# Fitting a nanobody to a cyclophilin-like domain

This site posed a problem of mixed chemistry. The target, a cyclophilin-like domain-containing protein from Oscillospiraceae, presented tyrosine-rich strands bordered by loops carrying histidines, small polar residues and both kinds of charge. A binder had to cover nonpolar surface while finding partners for the polar groups it shielded from water. All structures and binding effects here were computed, and none was tested experimentally.

Target: MQTIEIIASGQTFTAALNGSKAAQALAAKLPLTITMQELHGNEKYHYFSDTLPADAQRVGTIRAGDLMLYGSDCLVLFYQTFSTAHTYTPLGSITDPSGLAEALGSDRVQVTFRAAEG

Starting nanobody: QVQLVESGGGLVQPGGSLRLSCAASGFTLRRYLVGWFRQDPGKEREFVAALEPDSDVAAYADSVKGRFTISRDNAKNTLYLQMNNPKPEDTAVYYCARPLLIPLGYSPSDFDYWGQGTQVTVSS

Numbering runs sequentially along each chain, with no antibody scheme. Each variant was built on the running best, initially this nanobody, and compared with it.

## Glu52→Asp/Pro53→Ile

Following these CDR2 replacements, predicted binding was severely impaired. Glu52 had hydrogen-bonded to target His86 and the Thr87 backbone, while Pro53 lay against target Tyr70 and Gly71. Shortening the acid or losing proline's rigidity could have hurt, but the variant could not be placed reliably enough to tell.

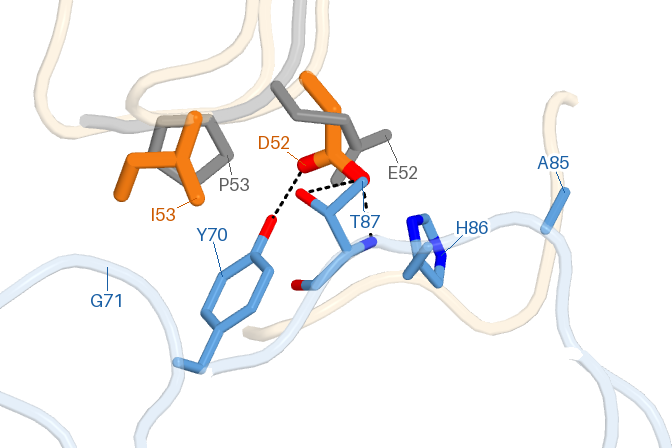
Glu52→Asp/Pro53→Ile near target Tyr70, Gly71, His86 and Thr87, with old side chains gray, new ones orange and target residues blue. In every panel, a dashed line is a polar contact in that particular model; only those that persist from model to model count as bonds in the text.

## Leu33→Phe/Asp54→Phe

Per the model, this pair probably left recognition about the same. In CDR1, Phe33 rested on target His86, which leucine had only grazed, while binder Tyr106 lost that contact. In CDR2, Phe54 gave up aspartate's hydrogen bonds to target Ser72 but added contact with Thr51 and Asp73. Gains and losses may have cancelled, and the starting design was kept.

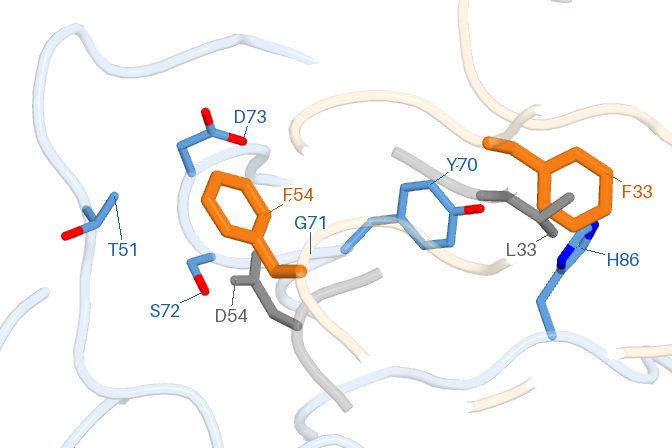
Leu33→Phe/Asp54→Phe with target Thr51, Ser72, Asp73 and His86.

## Arg31→Trp/Leu104→Tyr

Carrying these replacements, the binder was expected to attach less firmly. Arg31 in CDR1 had formed a salt bridge with target Asp73, which tryptophan cannot do, and Leu104 in CDR3 had touched target His40. The new binding geometry was uncertain, so neither replacement could be singled out.

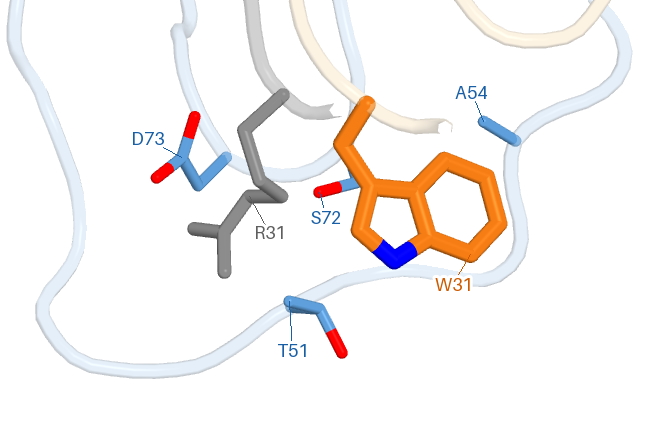
Arg31→Trp near target Ser72 and Asp73.

## Ile102→Tyr/Pro103→Val

Following this CDR3 pair, the complex showed improved predicted binding. Ile102 had touched target Leu39 and Tyr70 and made a backbone hydrogen bond to His40. Tyr102 kept the first two contacts, reached Tyr45, Cys74 and Val76, hydrogen-bonded to Glu43 and Tyr88, and made its backbone bond to Tyr47 instead. A ring with a polar tip seemed well suited to this mixed pocket.

Val103 kept proline's backbone bond to target His86 but not its packing, and binder Leu104 gained a backbone bond there too. The replacements could not be credited separately, and both entered the running best.

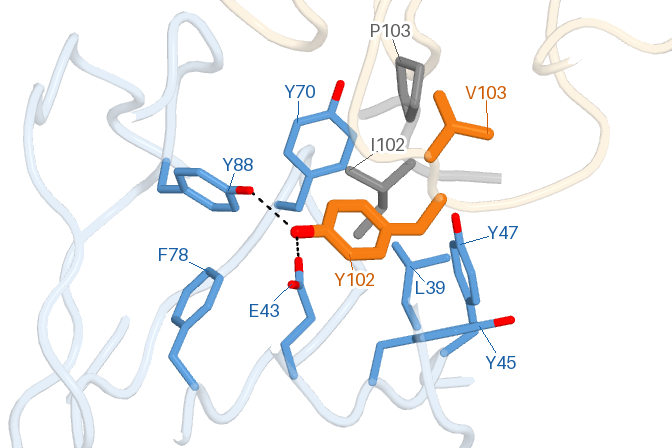
Ile102→Tyr/Pro103→Val among target Leu39, Glu43, Tyr45, Tyr47, Tyr70 and Tyr88.

## Asp54→Ile/Val57→Pro

Per the model, these CDR2 replacements probably impaired recognition. Ile54 traded the hydrogen bonds to target Ser72 for contact with target Ala54 and Ala56. Pro57 kept valine's contact with target Thr87 but lost Arg58. Binder Ser55 gained a hydrogen bond to Thr87, apparently too little compensation.

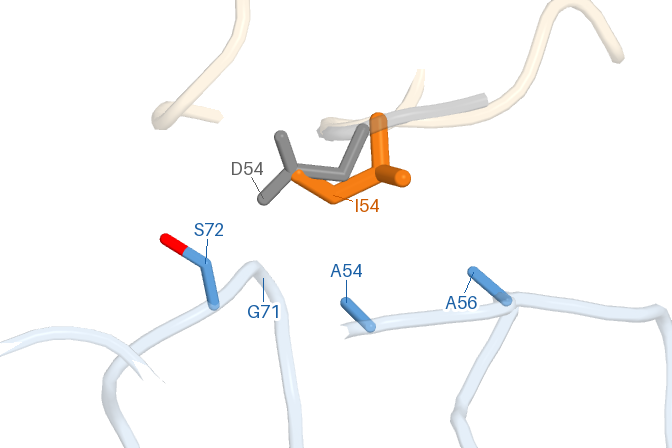
Asp54→Ile beside target Ala54, Ala56, Gly71 and Ser72.

## Leu101→Val/Tyr102→Val

With these two valines in CDR3, the binder was predicted to hold less firmly. Val101 added target Tyr45 to leucine's contact with Tyr47. Val102, however, lost the hydrogen bonds to target Glu43 and Tyr88 and much of the ring's packing, plausibly leaving the pocket underfilled.

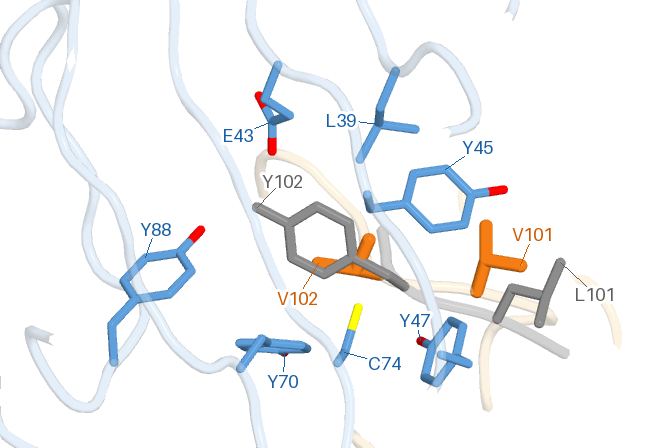
Leu101→Val/Tyr102→Val among target Glu43, Tyr45, Tyr47, Tyr70 and Tyr88.

## Leu33→Tyr/Ala58→Asp

Following these replacements, computed binding was impaired. Tyr33 settled against target His86, and binder Asp58 kept alanine's backbone bond to target Arg58 without forming a salt bridge. Meanwhile, binder Glu52 lost its bond to the target's Thr87 backbone and binder Val57 left Arg58, suggesting a disturbed CDR2 fit.

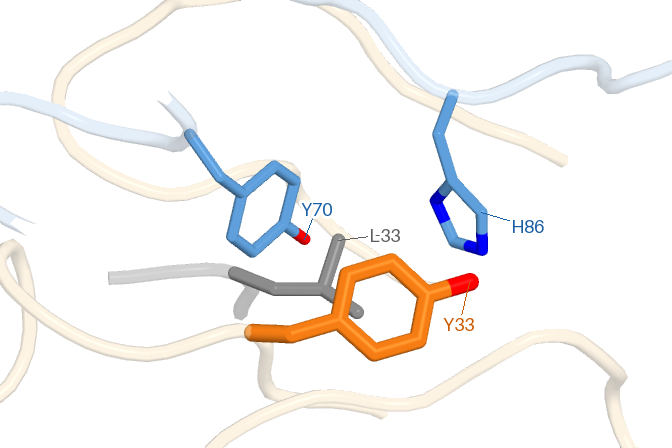
Leu33→Tyr beside target Tyr70 and His86.

## Val57→Phe/Leu104→Tyr

Per the model, this pair probably enhanced recognition greatly. Binder Phe57 added target Gln57 to valine's contacts with Arg58 and Thr87. Tyr104 added target Leu39 to leucine's contacts with His40 and Phe82, keeping the backbone bond to His86. Both rings appeared to cover more surface while preserving existing interactions, though their shares were unknown. This became the running best.

Tyr104 had also appeared in the poorer Arg31→Trp variant, which cast suspicion on the tryptophan, although the backgrounds differed.

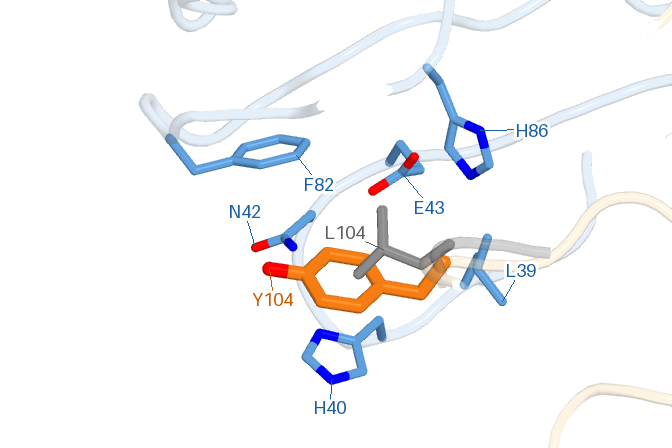
Leu104→Tyr with target Leu39, His40, Phe82 and His86.

## Arg31→Trp/Tyr102→Trp

Carrying both tryptophans, the binder was expected to attach far less firmly. The replacements removed Arg31's links to target Ser72 and Asp73, along with Tyr102's hydroxyl. The larger indole may also have crowded the pocket, but without a trustworthy docked structure this remained conjecture.

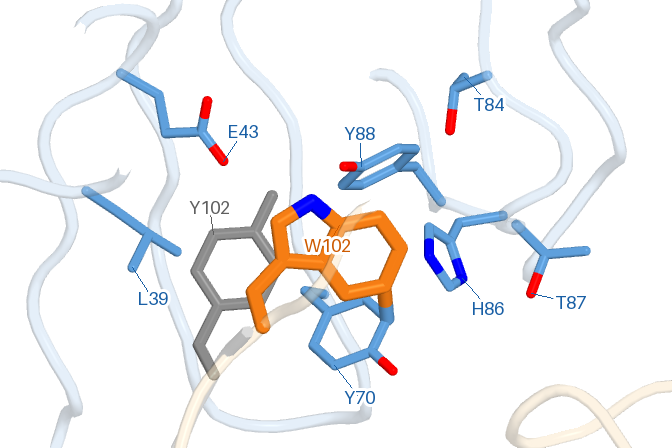
Tyr102→Trp near target Leu39, Glu43, Tyr70 and Tyr88.

## Leu100→Lys/Leu101→Tyr

Following these CDR3 replacements, the complex showed improved predicted binding. Neither leucine nor lysine at position 100 touched the target consistently, and Tyr101 lay against target Tyr47 just as leucine had. The contacts therefore did not explain the gain. Both replacements joined the running best.

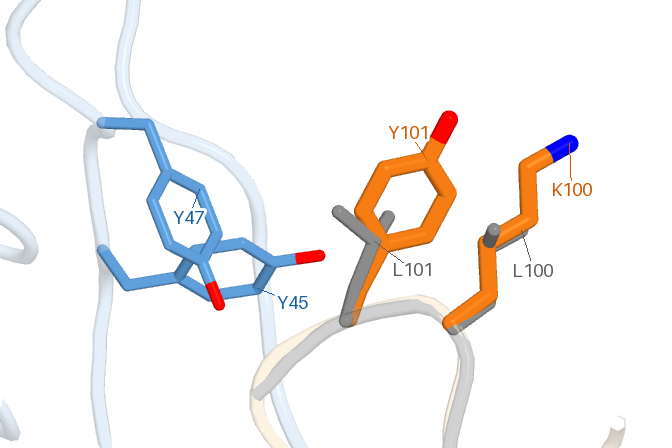
Leu100→Lys/Leu101→Tyr with target Tyr45 and Tyr47.

## Leu33→Phe/Phe57→Ser

Per the model, this pair probably impaired recognition severely. Phe33 again met target His86, but Ser57 lost target Gln57 and only brushed Arg58 and Thr87. Binder Glu52 and Asp54 also lost contacts. Since Phe33 had been tolerated in an earlier pairing, removing the ring at 57 seemed the likelier cause.

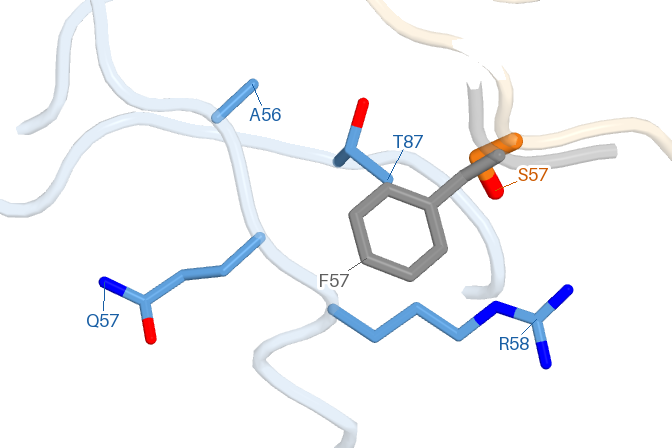
Phe57→Ser beside target Gln57, Arg58 and Thr87.

## Leu33→Phe/Tyr102→Ser

With this pair, the binder was predicted to hold far less firmly. Leu33 had made little contact, whereas Tyr102 had spanned the pocket to reach target Glu43 and Tyr88. Serine's hydroxyl was presumably too close to the backbone to substitute, though no dependable binding geometry emerged to show this.

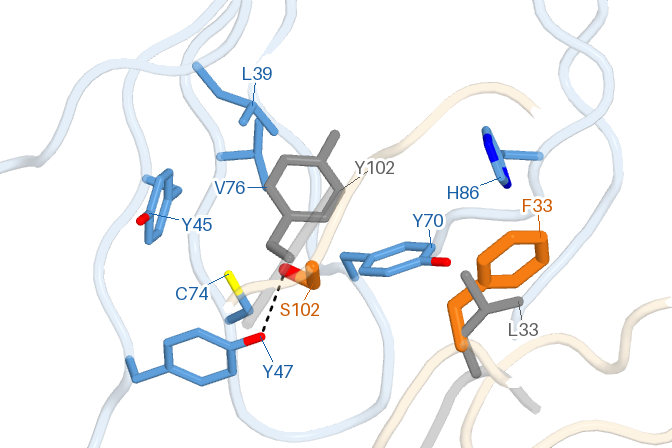
Leu33→Phe/Tyr102→Ser with target Leu39, Tyr45, Tyr47, Tyr70 and His86.

## Leu33→Met/Ser55→Ile

Following these replacements, modelled binding fell sharply. Met33 pressed against target His86, and Ile55 in CDR2 against target Ala56 and Thr87, where the old residues had made only glancing contact. However, binder Arg31 and Asp54 each lost a hydrogen bond to target Ser72. The added bulk may have displaced these polar neighbors.

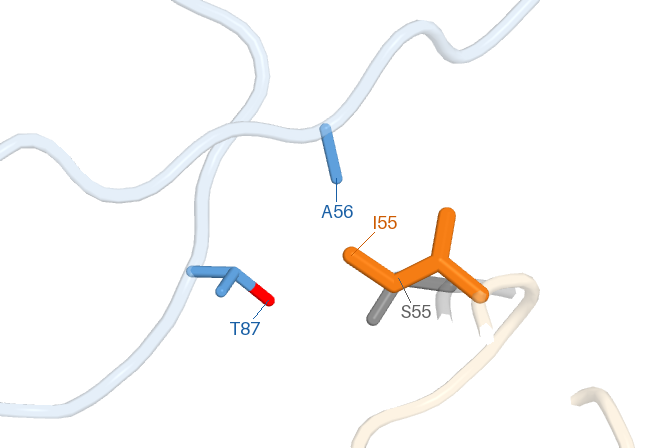
Ser55→Ile beside target Ala56 and Thr87.

## Glu52→Gly/Tyr104→Gly

Per the model, the two glycines probably weakened recognition greatly. Gly52 lost glutamate's hydrogen bonds to target Tyr70, His86 and Thr87. Gly104 only skimmed target Leu39, His40 and His86 and no longer reached Phe82. New hydrogen bonds from binder Ser55 and Tyr106 apparently could not offset two missing side chains, and glycine may also have loosened both loops.

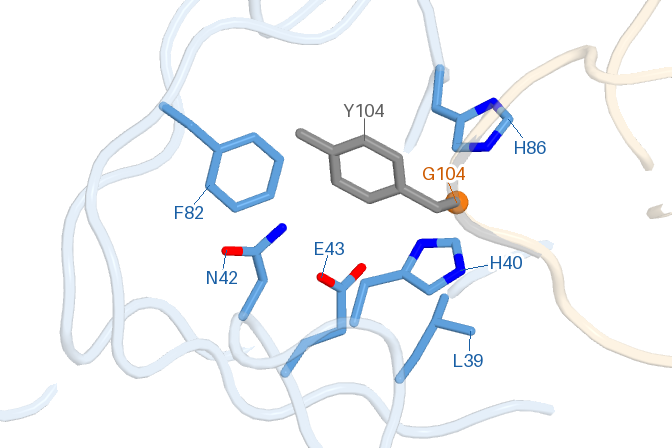
Tyr104→Gly near target Leu39, His40, Phe82 and His86.

## Leu33→Gln/Tyr104→Lys

Carrying these replacements, the binder was expected to attach much less firmly. Gln33 gained a hydrogen bond to target Tyr70, and Lys104 formed a salt bridge with target Glu43 but lost tyrosine's contact with His40. Binder Phe57, Ala58 and Tyr102 each lost an interaction too. The new polar pairs may not have repaid the cost of shedding water and shifting the fit.

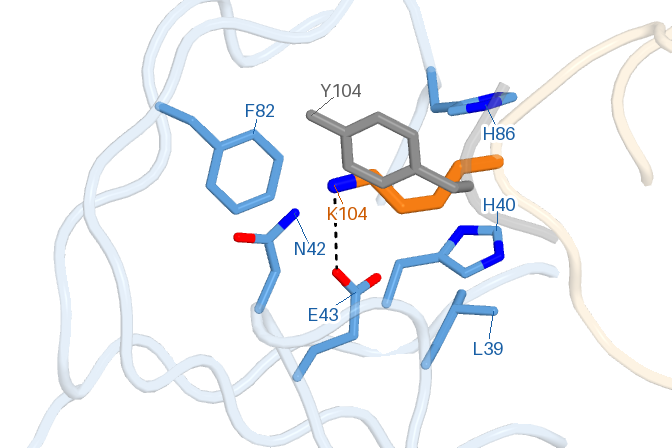
Tyr104→Lys with target Leu39, His40, Glu43 and Phe82.

## What this target wants from a binder

The overall best design carried Val57→Phe/Leu100→Lys/Leu101→Tyr/Ile102→Tyr/Pro103→Val/Leu104→Tyr. It had a confidently modelled interface and was predicted to bind far better than the starting nanobody.

Final nanobody: QVQLVESGGGLVQPGGSLRLSCAASGFTLRRYLVGWFRQDPGKEREFVAALEPDSDFAAYADSVKGRFTISRDNAKNTLYLQMNNPKPEDTAVYYCARPKYYVYGYSPSDFDYWGQGTQVTVSS

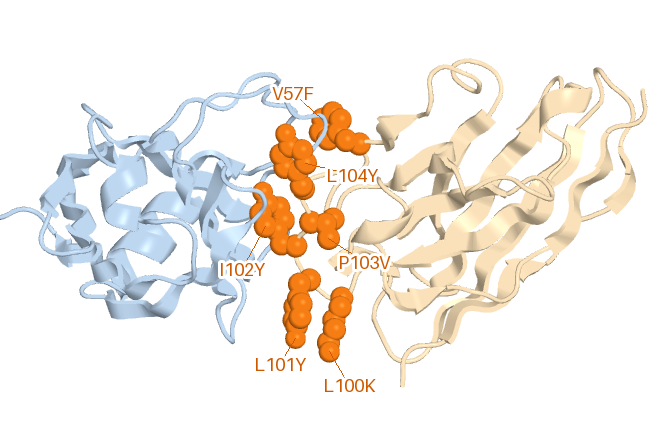
The whole final complex, with the target pale blue, the binder pale orange and side chains that differ from the start as orange spheres.

The predictions favored aromatic side chains at three main binder positions: Tyr102 in the pocket, bonded to target Glu43 and Tyr88; Tyr104 against target Leu39, His40 and Phe82; and Phe57 across target Gln57, Arg58 and Thr87. Binder Tyr101 and Tyr106 added packing, while the backbone at 103 and 104 bonded to target His86. The Lys100/Tyr101 pair was also favored, for unclear reasons.

Around those rings, the predictions favored keeping the binder's polar contacts: Arg31 with target Asp73, Glu52 with target Tyr70, His86 and Thr87, and, less strictly, Asp54 with target Ser72.

They disfavored variants with small residues in place of the three main rings, tryptophan at 31 or 102, lysine at 104 or isoleucine at 55, and no variant altering Leu33 improved. Because replacements always came in pairs, these individual preferences remained inferences. Overall, the favored designs added aromatic coverage while keeping the surrounding polar network in place.